The target was a bacterial Trm112 family protein.

Target sequence: MPIKDELLKILCCPVSKETVRMMTKKELEQVNSHITDSSCILIEFRSVGGEIIDQKLEEGLITIDEKIIYQVRNNIPHMIPEQGIYVPIDFQFTQLEAT

Starting nanobody (VHH), numbered sequentially along the chain: DVQLVESGGGVVQPGGSLRLSCVASGYTGIFLVMGWYRQAPGKEREKVAHIDYKLKPGYADSAKGRFTISRDESKNTVYLQMNSLRPEDTAAYYCRAYDNDYYEHYWGQGTLVTVSS

This is the structural model for those sequences.
Amino acid sequence: MPIKDELLKILCCPVSKETVRMMTKKELEQVNSHITDSSCILIEFRSVGGEIIDQKLEEGLITIDEKIIYQVRNNIPHMIPEQGIYVPIDFQFTQLEAT
Amino acid sequence: DVQLVESGGGVVQPGGSLRLSCVASGYTGIFLVMGWYRQAPGKEREKVAHIDYKLKPGYADSAKGRFTISRDESKNTVYLQMNSLRPEDTAAYYCRAYDNDYYEHYWGQGTLVTVSS
């Protein structure tokens, strides 16, 4: 069951209290490409709790300032503070489309 | 269809001010977040500011203290007040809105800001 708009408006980041939104497909693909590239050491996704993220995300919620990601698995948001994933300072989402 | 239309760009001298507007049409709800991005020639498009549906703003470091984002309540119009403009602020400025229904970003066509002496 998809995350409904009404639920998105209730959710906030348990660490920063920022509003969260679902990641776009393009954003998710960009993050996953770096996670699955075992040869890339320049960009590291790490949880608030200190664990390295090395498995692809199914879906994600992201703070609107784009600093913290929370996994969504089987349409269930995993909004536990220590399981938040820092977006590395060196990582930037590509903003390619102007339409 | 959702459309975003920016306005308010122009040519100003360093230290000047401009106010940008972005009007959304064709969306029946309230966008969770709207924002302003900019792209100078030969550079990547970068965030300037965002504002959520609760009217809480956020700014890139380059904008803090000089730019103010605001949003019309219950409407999908966003503004960017730009003060103390510098030549490095010269860019095309784009409005972005997040579509809560399709998990996608909509972009405007942009408005050009030129800061030169």

All structures and outcomes below were predicted rather than measured, and real binding may differ.

The first design combined Y53D in CDR2 with Y103N in CDR3. Y53 had lain against target K9 and hydrogen-bonded to its backbone, while Y103 had rested on target M22 and bonded to the backbone of I3. Versus the starting nanobody, the variant was predicted to be a far weaker binder. It could not be placed reliably on the target, perhaps because short polar side chains lacked the reach and surface of the tyrosines.

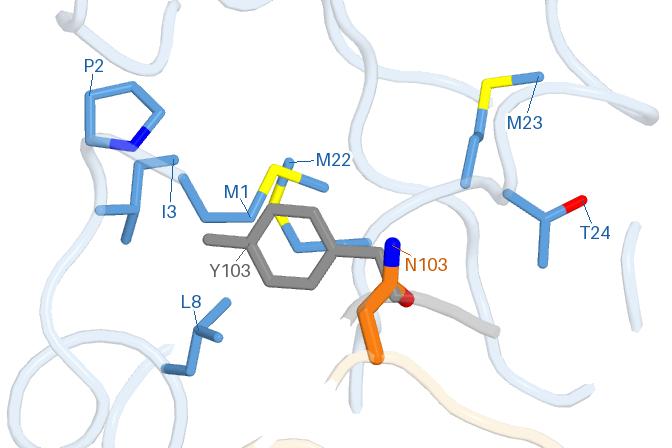
Y103N near target I3, L8 and M22, with the old side chain gray, the new one orange and target residues blue. The close-ups each come from a single predicted structure, whose polar contacts are dashed; a bond that most other predictions lack is treated as absent in the text.

The next design paired R96F with Y103Q, again replacing the tyrosine on target M22. In CDR3, R96 had formed a salt bridge with target E66 and a hydrogen bond with Q95, close to the like-charged R21. The pair was flagged for a large predicted loss of affinity. No dependable binding mode emerged, and the missing charge, the missing tyrosine or both may have been responsible.

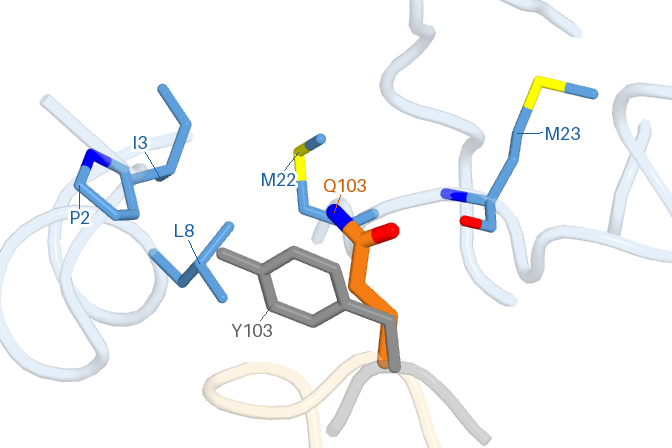
Y103Q overlaid on the earlier design's pose, near target I3, L8 and M22.

Y98I and Y103S replaced both CDR3 tyrosines that touched target M22. Y98 had bonded to its backbone while lying against target R21. Adding these mutations was expected to make binding much weaker. The modelled complex was uncertain, plausibly because isoleucine has no hydroxyl and serine holds its own too close to the main chain.

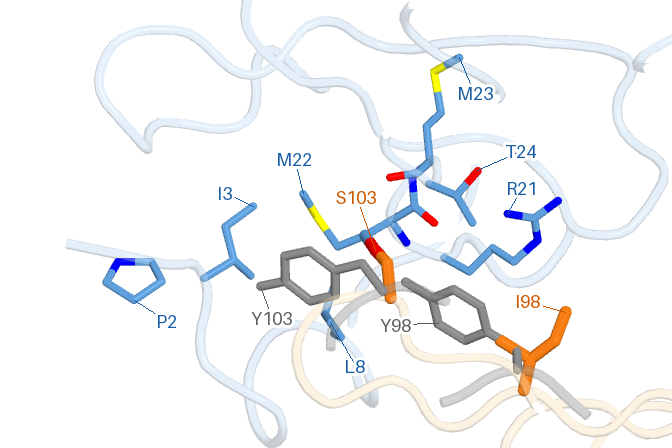
Y103S and Y98I near target I3, R21 and M22.

The binder was next altered by I30Q in CDR1 and K56M in CDR2. I30 had made no lasting contact, whereas K56 had formed a salt bridge with target E18. The predicted grip stayed about as it was, and the starting nanobody remained the parent, the best design so far. Q30 hydrogen-bonded to target K9, but the bridge disappeared and binder L32 lost touch with K9. Either these changes offset one another or each mattered little.

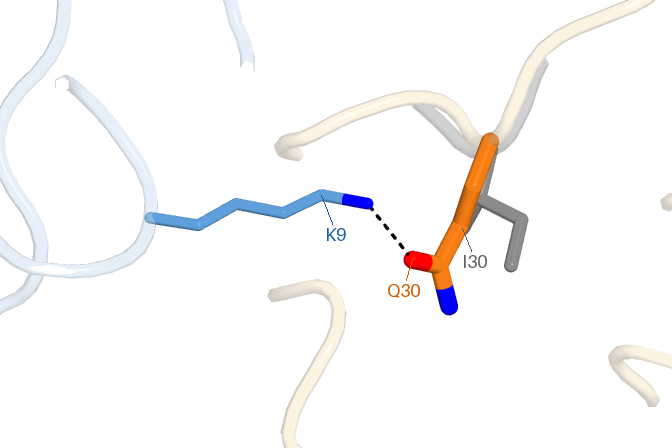
I30Q beside target K9.

L32A shortened a CDR1 leucine that had sat against target L8 and K9, and K56H replaced the partner of target E18. Relative to the parent, this variant was computed to be the weaker binder. Neither new residue kept a steady contact. Since the salt bridge had been lost without net cost in the preceding design, reduced hydrophobic packing was a plausible cause, though it was not isolated.

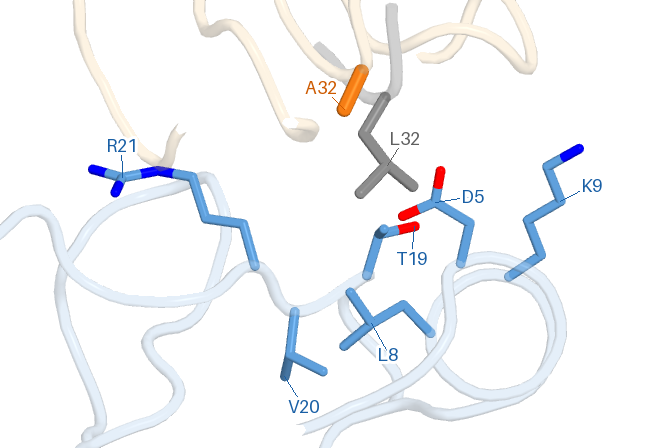
L32A near target L8, K9, T19 and R21.

R96D and N100D changed the CDR3 arginine that had engaged target E66 and Q95 and the asparagine that had hydrogen-bonded to target D5. The prediction flagged a large drop in affinity. D96 no longer held the target, and D100 brought a negative charge against D5. Binder H105 also lost target T24 and E27, although framework K47 gained a salt bridge to target E66. Aspartates probably suited these acidic surroundings poorly.

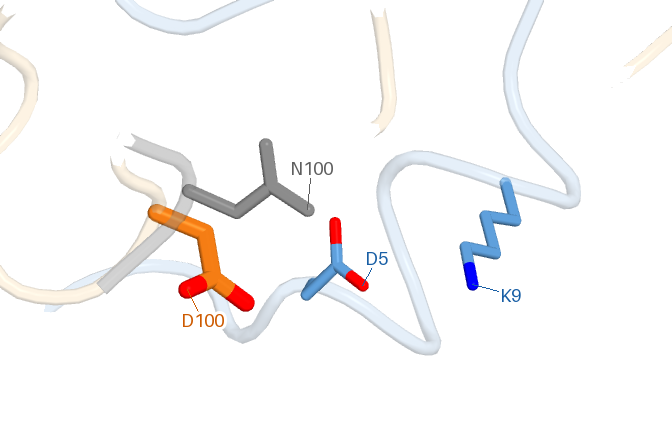
N100D near target D5 and K9.

N100S and Y103K replaced the asparagine on target D5 and the tyrosine on target I3 and M22. Adding them was expected to make binding tighter, and this design became the parent. S100 preserved the hydrogen bond and packing with D5, while K103 lay along M22 and formed a salt bridge with target E59. Lysine's long aliphatic stem may have stood in for the ring while its tip found an opposite charge, but the share of each mutation was unknown.

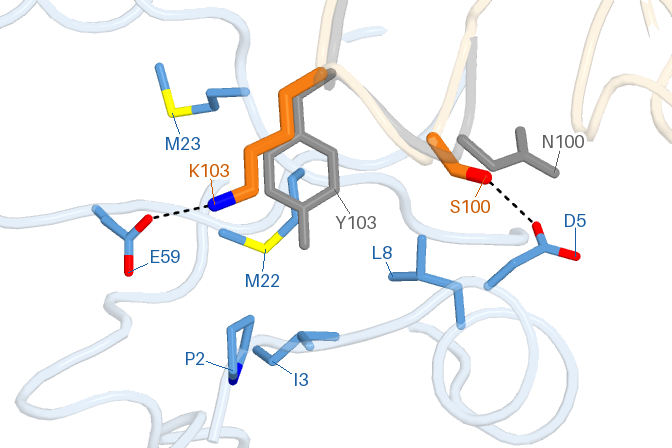
Y103K and N100S near target D5, M22 and E59.

This parent was altered by L32D and K103Y. Its L32 had nestled among target L8, K9, T19 and R21, and K103 had reached target M22 and E59. The modelled grip loosened greatly, and no trustworthy pose was found. Y103 had been compatible with docking in the starting nanobody, so the cost of burying an aspartate at position 32 offered one possible explanation.

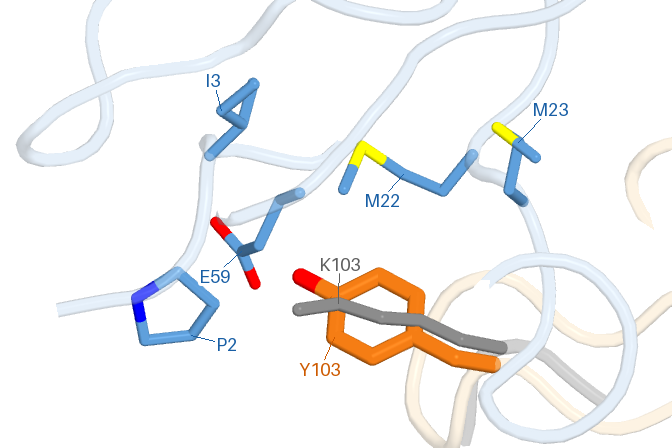
K103Y near target I3, M22 and E59.

Y98Q and S100F exchanged the tyrosine on target R21 and M22 and the serine bonded to target D5. Against the parent, the variant was predicted to bind far more weakly. Its position on the target was unresolved. Glutamine lacked a ring to lay against the arginine, and phenylalanine could not hydrogen-bond to the aspartate, so either could have contributed.

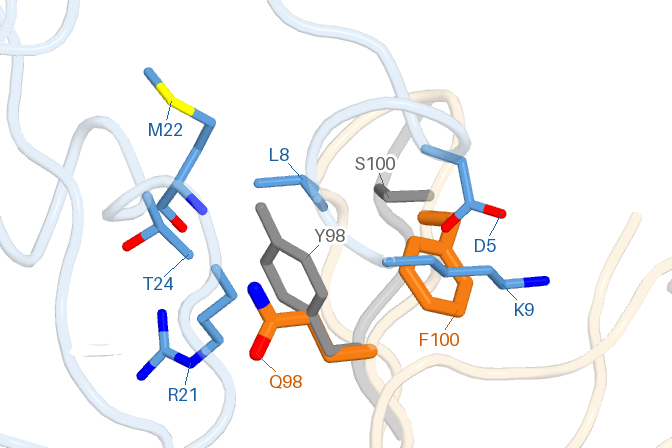
Y98Q and S100F overlaid on the parent's pose, near target D5, R21 and M22.

Y53I was combined with K103Y, changing the tyrosine on target K9 and the lysine on target M22 and E59. The combination was flagged for a predicted loss of affinity. I53 still touched K9 but made no bond to its backbone, and Y103 stayed on M22 while trading the salt bridge for a bond to the target I3 backbone. The loss could have arisen at either site.

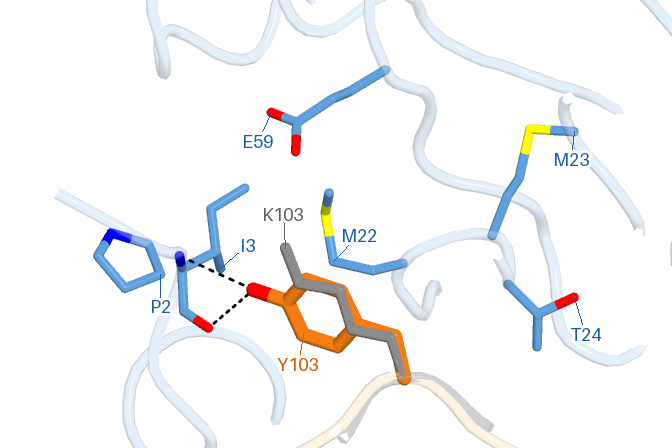
K103Y among target I3, M22, T24 and E59.

Y98A and S100D revisited the binder positions facing target R21, M22 and D5. Introducing them was expected to weaken binding greatly. The model did not settle on a convincing complex. Alanine removed both ring and hydroxyl, and aspartate again risked repulsion from target D5, although neither effect was tested alone.

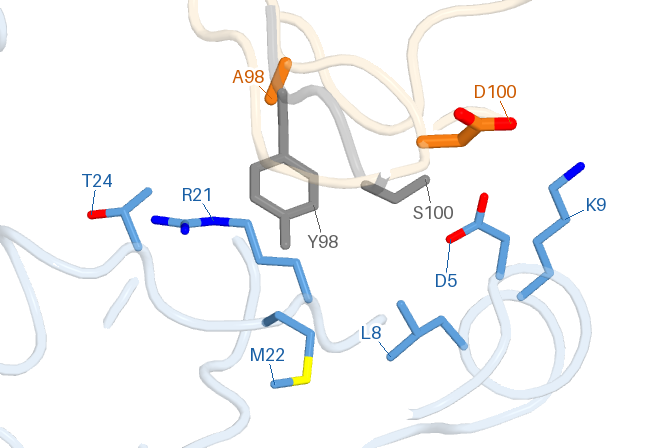
S100D and Y98A near target D5, R21 and M22.

The binder was then modified by L32R and H50R. L32 had occupied the patch around target L8, and H50 in CDR2 had leaned on target I64 and D65. The computed hold was much looser, with no reliable arrangement of the chains. Long, charged arginines may have been hard to accommodate at these packed sites.

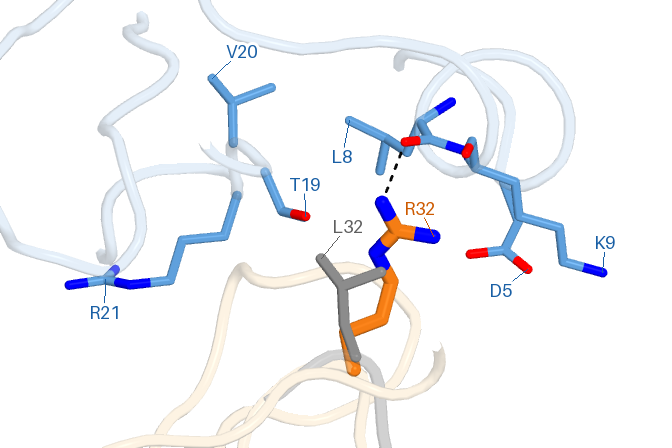
L32R near target L8, K9, T19 and R21.

L32Y enlarged the leucine between target L8, K9, T19 and R21, while Y98F removed the hydroxyl from the tyrosine bonded to the target M22 backbone. Versus the parent, this was predicted to be a much weaker binder. Y32 left L8 and K9 and contacted target T19, V20 and R21, bonding to the V20 backbone. F98 touched target R21 and T24 but lost the M22 bond, and contacts elsewhere lapsed, including the salt bridge from binder K56 to target E18. Extra bulk, the absent hydroxyl or both may have disturbed the fit.

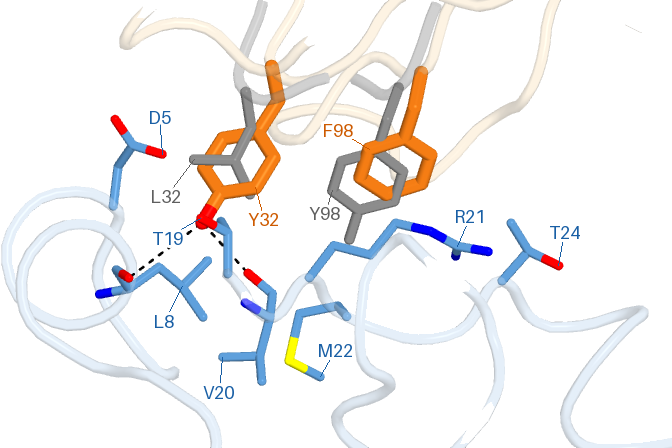
L32Y and Y98F near target L8, T19, V20, R21 and M22.

Y98S and S100M replaced the residues that had hydrogen-bonded to target M22 and D5, respectively. The model flagged a large affinity loss. S98 had no stable partner, M100 only grazed target K9, and the binder shifted, with its L32 leaving target L8 and T19 for I64 and its Y102 meeting target R21. The original pair had probably helped to keep the loops in register.

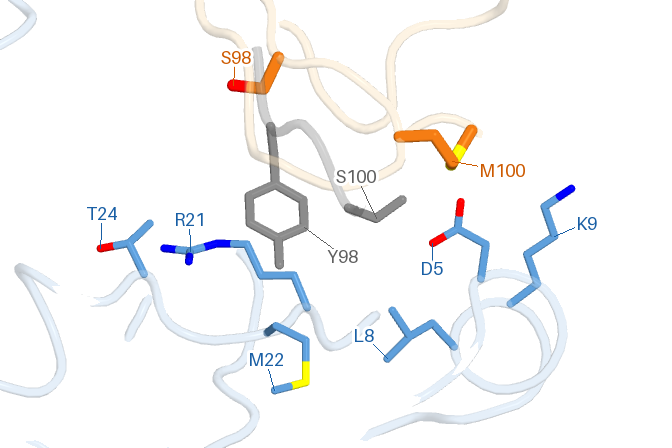
Y98S and S100M near target D5, K9, R21 and M22.

K103Y was next paired with H105F, also in CDR3. K103 had contacted target M22 and E59, and H105 had touched target T24 and hydrogen-bonded to E27. Adding the pair was expected to tighten binding, and the design became the new parent. Y103 regained the target I3 backbone, and F105 lay against target R21 and T24. Binder E104 also reached T24, and the backbone of binder I30 bonded to target K9. Broader packing may have outweighed the lost polar contacts, but neither mutation was isolated.

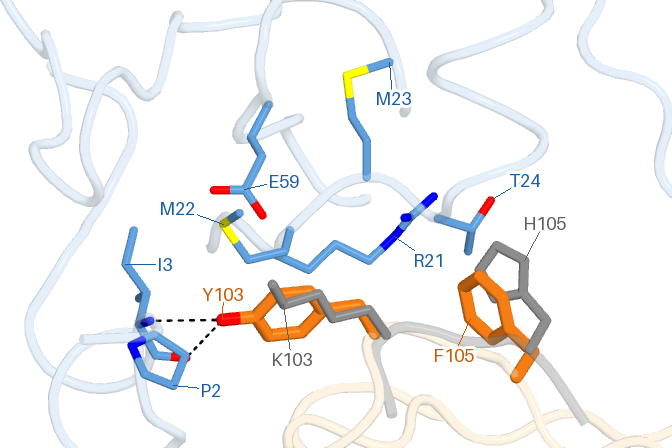
K103Y and H105F near target I3, R21, M22, T24 and E59.

The new parent was altered by L32A and Y53M. Both original residues had touched target K9 and T19, with L32 also reaching L8 and R21. The predicted grip was greatly loosened. Neither replacement held a steady contact, binder I30 lost its bond to K9, and binder D101 came near the like-charged target D5. Removing neighbouring side chains together probably left this patch poorly covered.

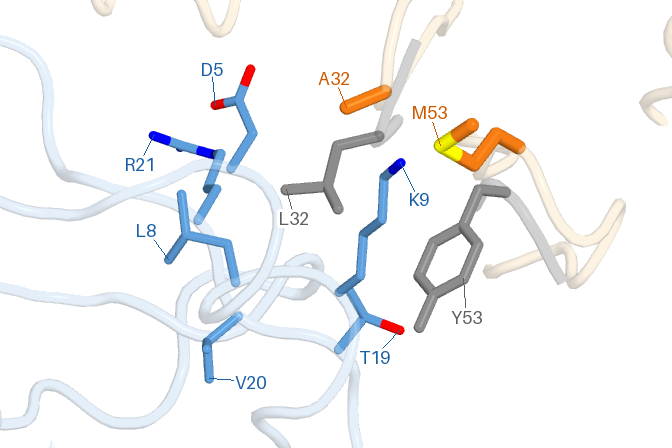
L32A and Y53M near target L8, K9, T19 and R21.

Y53F and F105N changed the tyrosine on target K9 and T19 and the phenylalanine on target R21 and T24. Compared with the parent, the variant was predicted to bind about equally well, and it was not carried forward. F53 kept the packing without the backbone bond, while N105 only brushed target T24 and Q95. Binder R96 lost target E66 and Q95, and binder K47 took up a salt bridge to E66. Unless the changes compensated for one another, neither the hydroxyl at 53 nor the ring at 105 was essential.

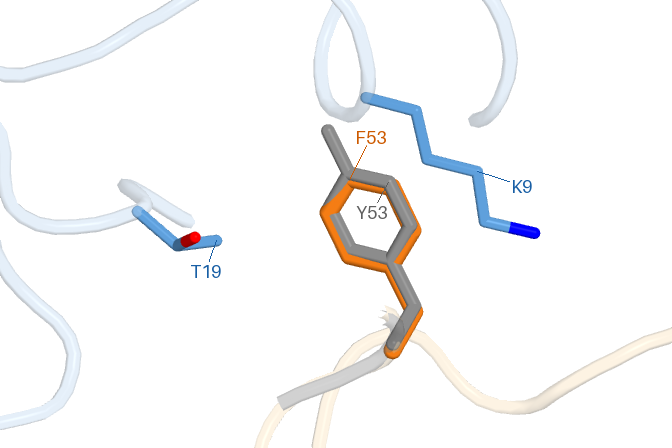
Y53F beside target K9 and T19.

The best design overall carried N100S and H105F, with position 103 restored to tyrosine. It was predicted to bind far better than the starting nanobody, and its interface was modelled with confidence.

Final sequence: DVQLVESGGGVVQPGGSLRLSCVASGYTGIFLVMGWYRQAPGKEREKVAHIDYKLKPGYADSAKGRFTISRDESKNTVYLQMNSLRPEDTAAYYCRAYDSDYYEFYWGQGTLVTVSS

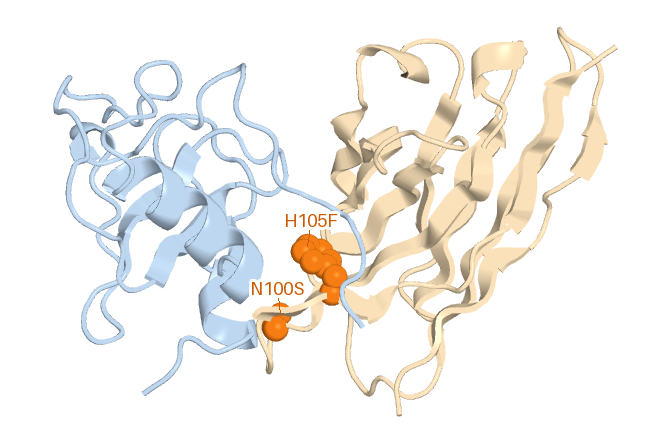
The final complex, with the target pale blue, the binder pale orange and side chains that differ from the start as orange spheres.

Taken together, the predictions favored a binder that covered target L8, K9, T19, R21 and M22 with nonpolar surface and hydrogen-bonded to the nearby backbone. Because mutations came in pairs, preferences at single positions remained inferences. The interface appeared to rest on leucine at binder position 32, an aromatic ring at 53, and tyrosine at 98, which both lay on target R21 and bonded to the M22 backbone. Position 103 suited tyrosine or lysine, each able to rest on target M22 and reach a polar partner. Position 100 suited a small, neutral hydrogen-bond donor facing target D5. Phenylalanine at 105 belonged to the best design but seemed replaceable, as did the salt bridge from binder K56.

The predictions disfavored designs with alanine, tyrosine or a charged residue at 32, any tested replacement of Y98, or asparagine, glutamine or serine at 103. They also went against bulky hydrophobic residues at 100 and acidic side chains facing target D5 or E66.